# Side chains at the interface of a minibinder and a mouse C-type lectin domain

The starting design was a 74-residue helical minibinder, modelled against the C-type lectin domain of mouse killer cell lectin-like receptor subfamily B member 1B, allele B.

Target sequence: HRDKCFHVSQVSNTWKECRIDCDKKGATLLLIQDQEELRFLLDSIKEKYNSFWIGLSYTLTDMNWKWINGTAFNSDVLKITGVTENGSCAAISGEKVTSEGCSSDNRWICQ

Starting binder sequence: SLRFLYEIFKATEKYSGYSLEYLENLLHRLKRVRENKRNAKSEEERKEAEKKERRALARIFRVLRHAYEAALAQ

The binder's second helix lay across target strand residues S93, T98 and E100 and reached the loop residue Y49. The preceding binder loop met target G82 and V83, while the third helix presented basic side chains to target E85, E100 and D105. All structures and outcomes here are computational predictions, and none was measured in an experiment. Each candidate was made from, and compared with, the best design so far, called the incumbent.

## The surface around target E100

The first substitution, R59L, was predicted to be advantageous. On helix 3, the arginine had formed a salt bridge with target E100 and hydrogen bonds with S51, N106 and the D105 backbone. Leucine only grazed target E100 and S104, but binder R29 now paired with E100 and bonded to target S93. The two arginines may have been competing for one acidic site. R59L was carried forward.

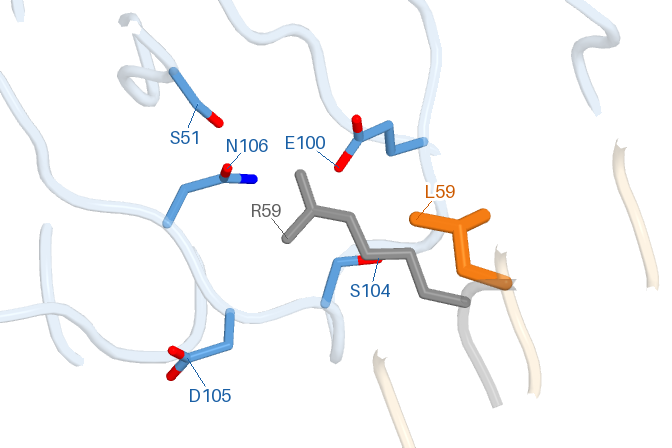
R59L beside target S51, E100, S104, D105 and N106, with the old side chain in gray, the new one in orange and target residues in blue. These views use one predicted model apiece and draw its polar contacts as dashes; the text counts only contacts that most of the models share.

L26Y, on helix 2, was predicted to be strongly damaging. The leucine had only brushed target E100, and tyrosine added little beyond glancing contact with S104, D105 and N106. Binder R29 lost its links to target E100 and S93, suggesting that the bulky ring crowded its neighbour.

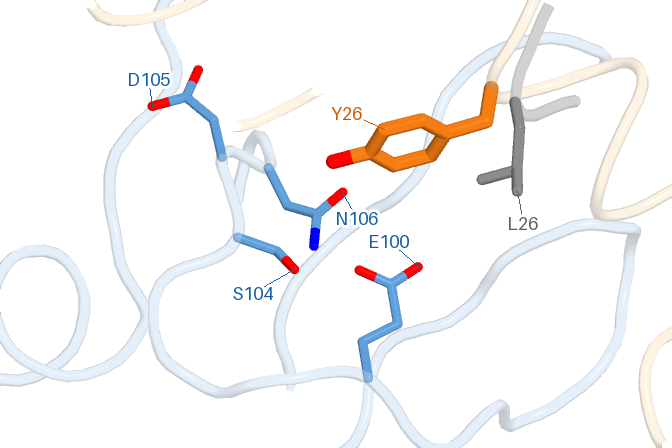
L26Y with target E100, S104, D105 and N106.

## The binder loop and the helix faces

For Y18A, the prediction was severely damaging. This loop tyrosine had rested against target G82 and V83 and hydrogen-bonded to the V83 backbone. With alanine, the binder could not be placed reliably, plausibly because a methyl group can neither cover that surface nor supply the bond.

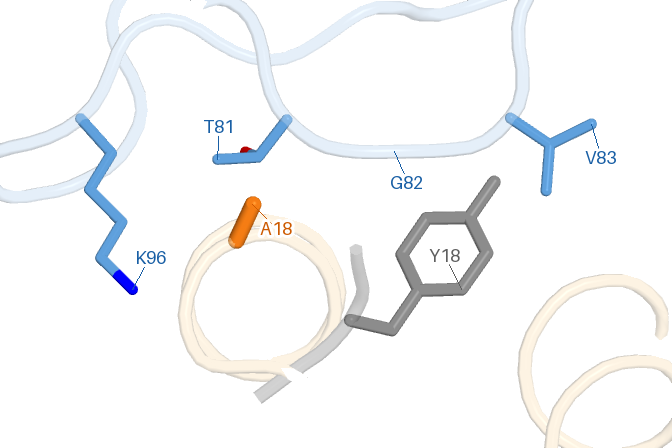
Y18A laid onto the incumbent's pose, with target T81, G82, V83 and K96.

N25K+H66V came out as damaging in the model. On helix 2, N25 had bonded to the backbone of target N50, whereas lysine merely skimmed K48, S93 and G94. On helix 3, valine preserved the histidine's contact with target V83. Binder H28 also lost its hold on target Y49. The weakened helix 2 contacts offer an explanation, but neither substitution was tested alone.

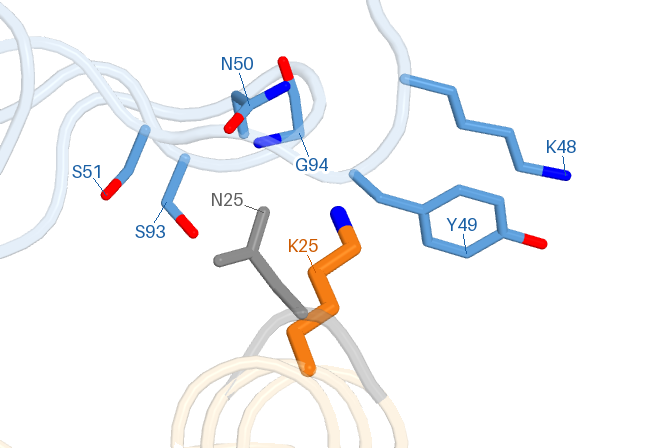
N25K among target K48, Y49, N50, S51, S93 and G94.

R29Y was predicted to be highly damaging. From helix 2, R29 had hydrogen-bonded to target S51, S93 and N106 while pairing with E100. The tyrosine candidate had no dependable docked arrangement. A rigid, neutral ring probably could not replace a flexible cation that donates hydrogen bonds in several directions.

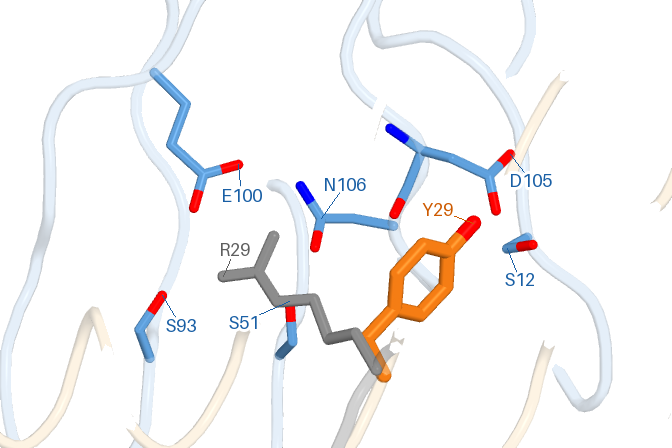
R29Y superposed on the incumbent's pose, with target S12, S51, S93, E100, D105 and N106.

A strongly damaging effect was also predicted for E24S+K52H. Binder E24, on helix 2, had only brushed target Y49, but K52, on helix 3, had bonded to target S12 and formed a salt bridge with D105. The candidate's placement was uncertain. Histidine is shorter than lysine and mostly neutral, making K52H the likelier cause, though the pair left this unresolved.

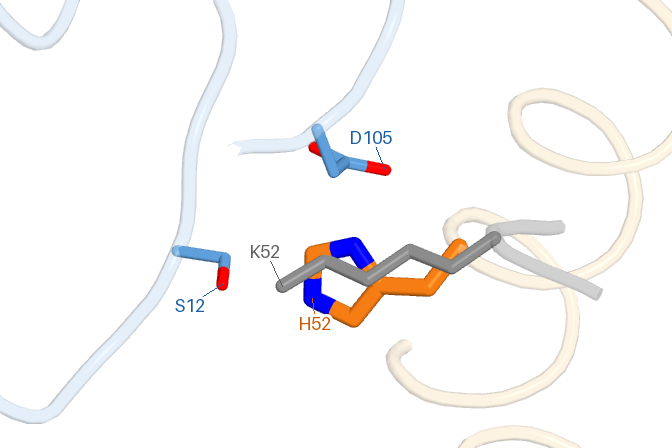
K52H next to target S12 and D105.

Y22S+R29H was computed to be severely damaging. On helix 2, Y22 had covered target S93, T98 and E100 and hydrogen-bonded to E100, the same carboxylate that binder R29 engaged. No trustworthy complex emerged. Both replacements shortened side chains aimed at that site, and their effects could not be separated.

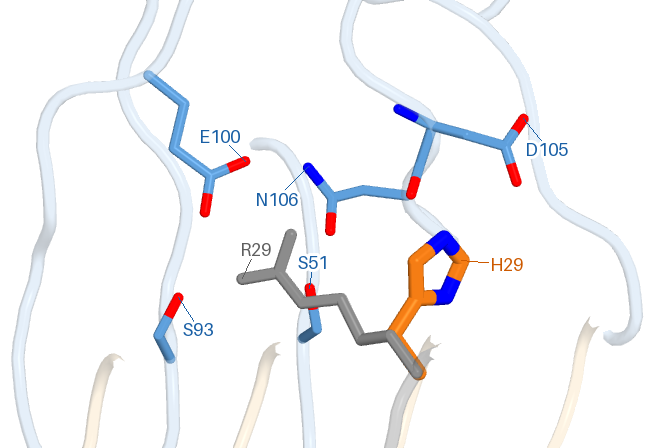
R29H overlaid on the incumbent's pose, with target S51, S93, E100, D105 and N106.

The prediction for L26T+K52Q was likewise very damaging. Binder L26 had made little target contact, while K52 had engaged target S12 and D105, and the new complex could not be modelled with confidence. Glutamine can hydrogen-bond but cannot form a salt bridge, and threonine suits a helix less well than leucine, so either might have contributed.

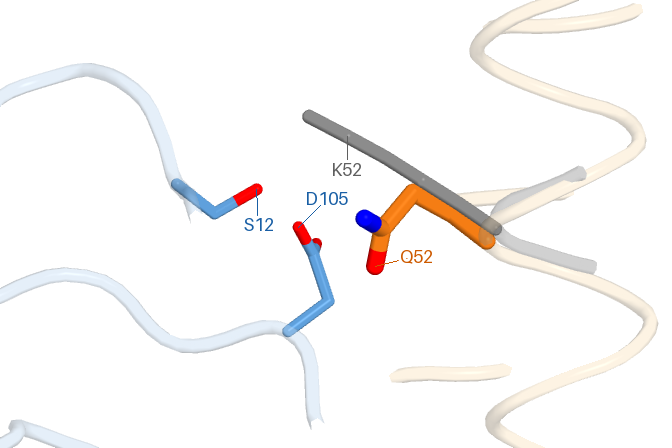
L26T+K52Q laid onto the incumbent's pose, showing K52Q with target S12 and D105.

Y22H+H28Y, both on helix 2, was predicted to be strongly damaging. H22 still lay against target T98 and E100, but hydrogen-bonded to S93 where tyrosine had bonded to E100. Y28 leaned on target Y49 as the histidine had. Binder R29 lost its bond to target S93, while binder E21 gained contacts with target G94 and E95. These modest shifts did not explain so large a setback.

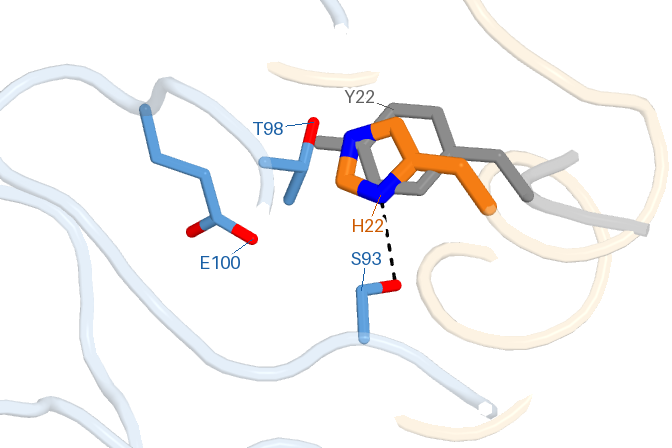
Y22H against target S93, T98 and E100.

R29S proved highly damaging in the prediction. The arginine's links to target S51, S93, E100 and N106 gave way to an unresolved binding mode. Serine is polar but short and uncharged. Taken with R29Y, this suggested that the position needed reach and positive charge together.

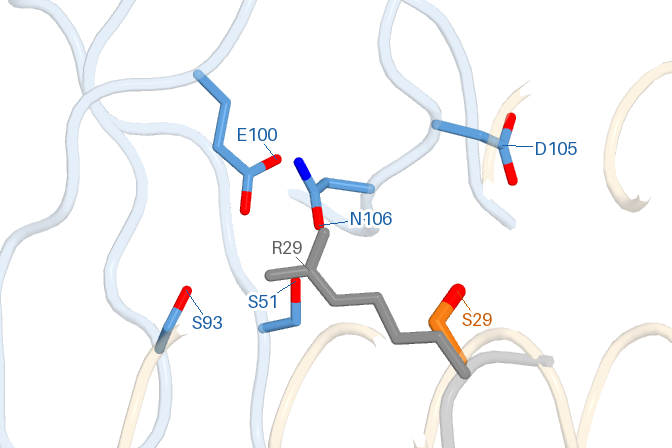
R29S placed on the incumbent's pose, with target S51, S93, E100, D105 and N106.

## The patch around target G82, K96 and T98

Reversing a charge on helix 1 with E13K was predicted to be very damaging. E13 had formed a salt bridge with target K96, whereas lysine found no lasting partner, and binder R29 lost its bond to target S93. Turning attraction to K96 into possible repulsion was a plausible cause.

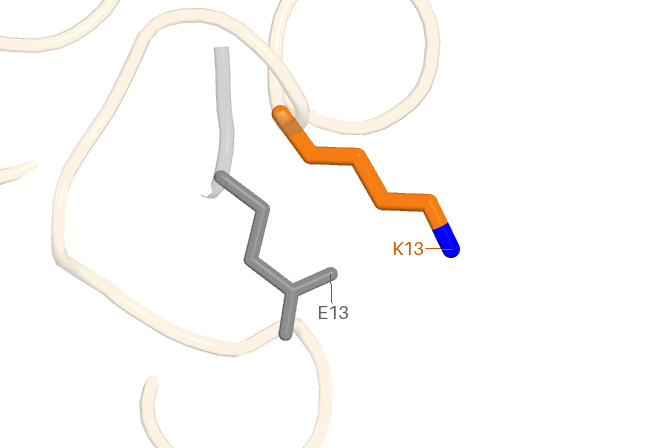
E13K with the old binder laid onto the new pose, and no target residue near enough to draw.

Back in the loop, Y18I was modelled as severely damaging. Isoleucine kept none of the tyrosine's contacts with target G82 and V83, and the bond between binder R29 and target S93 again disappeared. Hydrophobicity alone seemed insufficient, as this branched side chain has neither a flat face nor a hydroxyl.

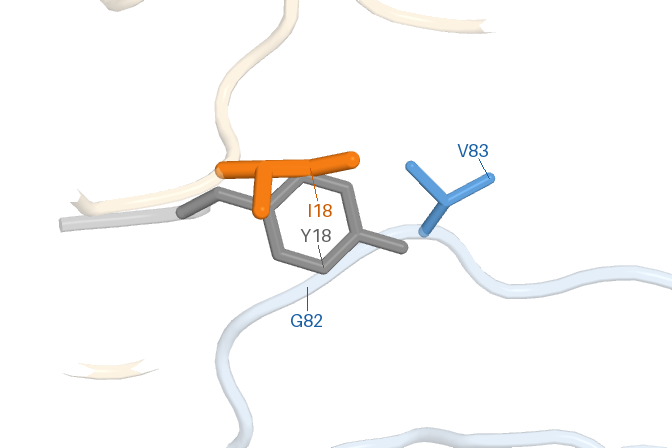
Y18I near target G82 and V83.

The neighbouring substitution G17S was predicted to be tolerated, with essentially no change. Glycine had made a backbone-to-backbone hydrogen bond with target G82, and serine rested against that residue instead. Binder R29 exchanged its bond to target S93 for one to the D105 backbone, suggesting that the S93 bond was dispensable. With nothing gained overall, the incumbent kept G17.

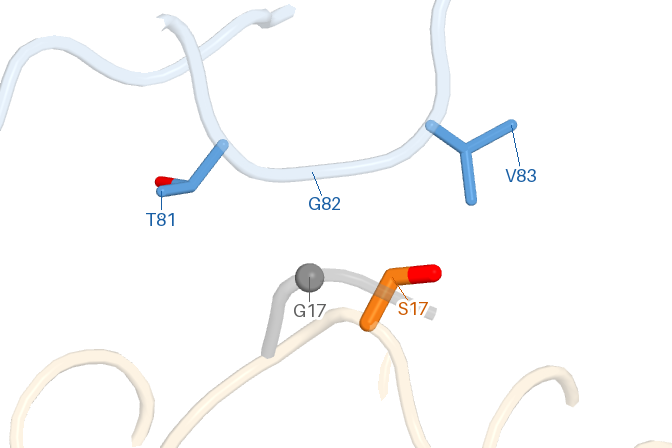
G17S alongside target T81, G82 and V83.

Y18M was strongly damaging by prediction. Where tyrosine had held target G82 and V83, methionine left the binder without a reliable placement. Its length and flexibility apparently could not stand in for an aromatic ring with a polar tip, although these variants did not distinguish the ring's role from the hydroxyl's.

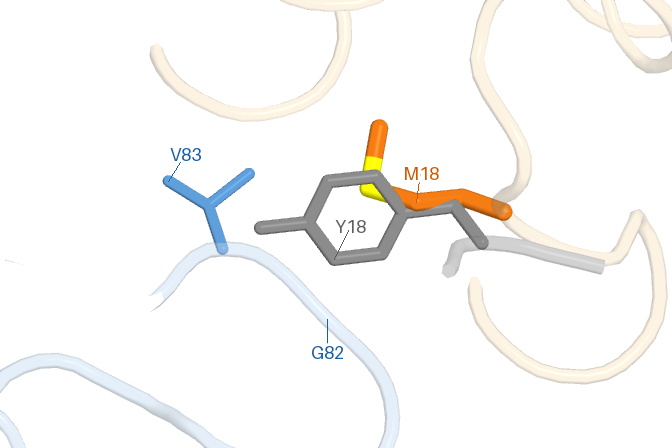
Y18M with target G82 and V83.

The model found Y22D highly damaging as well. The tyrosine had spanned target S93, T98 and E100, and with aspartate no convincing complex formed. The substitution probably both uncovered the strand surface and brought an unfavourable negative charge toward E100.

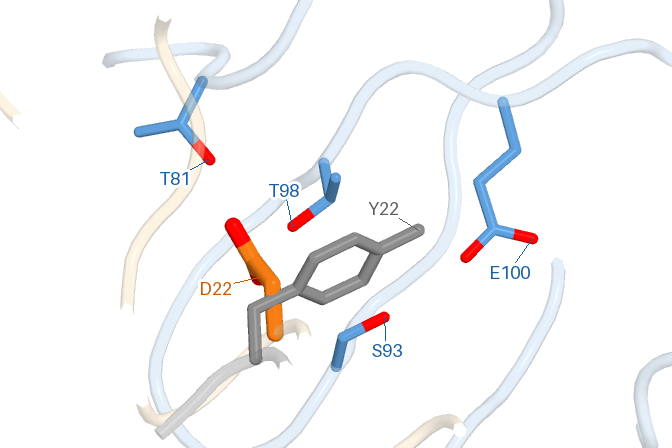
Y22D superposed on the incumbent's pose, with target T81, S93, T98 and E100.

## From target E100 across to Y49

L59E was predicted to be strongly advantageous. Leucine had scarcely reached target E100 and S104, whereas glutamate lay against E100 and hydrogen-bonded to the G101 backbone. Binder Y18 regained contact with target T98 and the S99 backbone, and binder N25 with target Y49.

Neighbouring carboxylates would normally repel. The backbone bond may have outweighed that cost, and binder R29, already paired with target E100, may have helped balance the charge. This candidate became the incumbent.

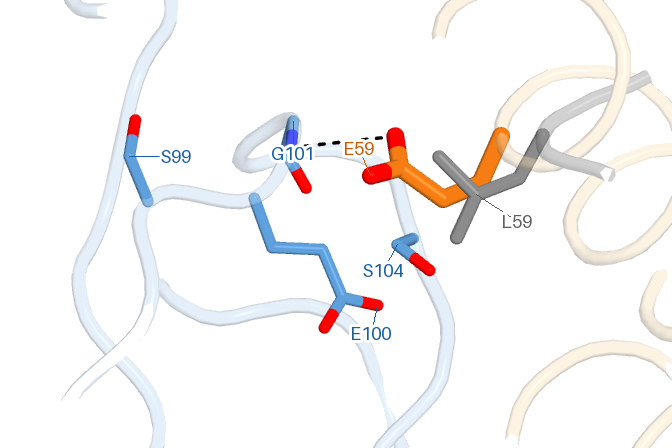
L59E beside target S99, E100, G101 and S104.

E59K, in turn, was predicted to be severely damaging. Lysine gave up the bond to target G101 for a salt bridge with E100, contact with S104 and a hydrogen bond to N106. That looked attractive locally, but binder R29 lost target E100, S51 and S104 and turned toward S12 and D105. As with the original arginine, a cation at binder position 59 appeared to displace R29 from E100. E59 was retained.

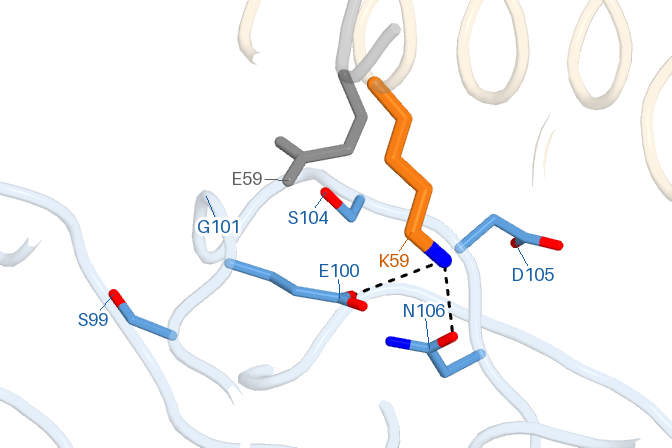
E59K with target S99, E100, G101, S104, D105 and N106.

Y22H+R29K gave an advantageous prediction. H22 gave up the tyrosine's contacts with target E100, hydrogen-bonded to S93 and stayed against S93 and T98. K29 lost the arginine's bonds to target S51 and S104 but kept the E100 salt bridge and the bonds to N106 and the D105 backbone. Elsewhere, binder Y18 and N25 gained hydrogen bonds to target S99 and S93 respectively, while binder K52 lost its salt bridge with target D105.

Lysine preserved the reach and charge missing from earlier replacements of R29. Still, neither substitution could be credited alone, and Y22H had appeared in a damaging pair with another partner and leucine at position 59. Both substitutions were carried forward.

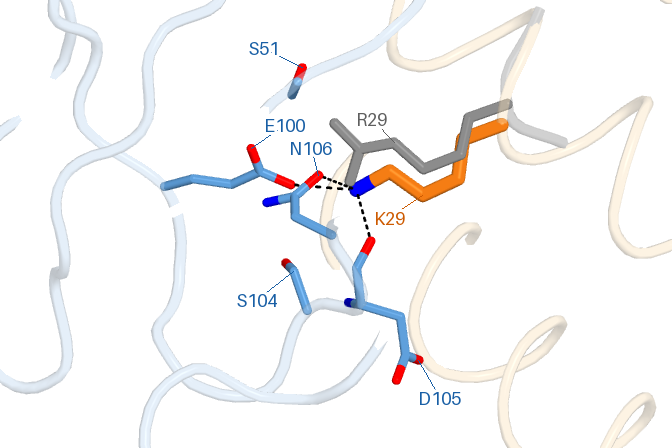
R29K among target S51, E100, S104, D105 and N106.

N25M was predicted to be damaging. The asparagine had touched target Y49 while hydrogen-bonding to S93 and the N50 backbone. Methionine lay against Y49 and N50 but made neither bond. Consistent with the candidate containing N25K, this site seemed to prefer a compact amide to a longer side chain, and N25 stayed.

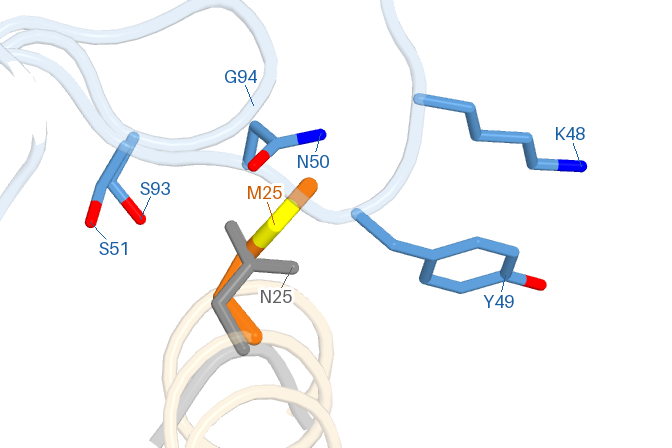
N25M with target K48, Y49, N50, S51, S93 and G94.

## The whole interface

The best design carried Y22H+R29K+R59E relative to the start. Together these were predicted to be strongly advantageous, and the interface was modelled with confidence.

Final binder sequence: SLRFLYEIFKATEKYSGYSLEHLENLLHKLKRVRENKRNAKSEEERKEAEKKERRALAEIFRVLRHAYEAALAQ

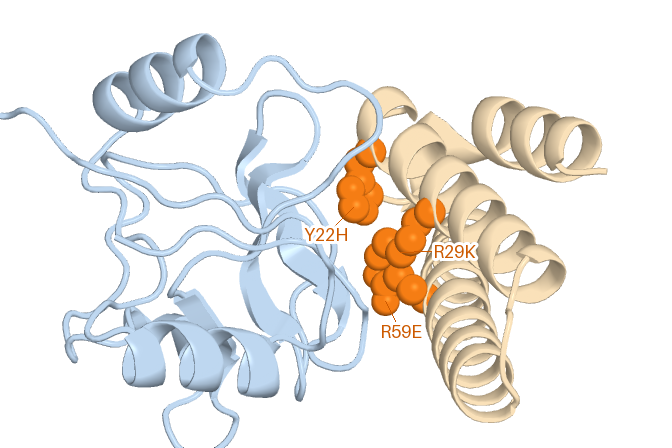
The whole final complex, with the target in pale blue, the binder in pale orange and side chains that differ from the start as orange spheres.

The predictions favored a long, positively charged side chain at binder position 29 to meet target E100, together with glutamate at binder position 59 to bond to the target G101 backbone. They favored tyrosine at binder position 18 against target G82 and V83, and a ring at position 22 over target S93 and T98, either tyrosine or, alongside K29 and E59, histidine. Around these, they preferred binder N25 for the target N50 backbone, binder E13 opposite target K96 and, on the evidence of paired substitutions only, binder K52 near target S12 and D105.

Within the binder, the predictions argued against a competing cation at 59, a neutral residue at 29, a non-aromatic residue at 18, a small polar or acidic one at 22, a bulky ring at 26, a long side chain at 25 and charge reversal at 13.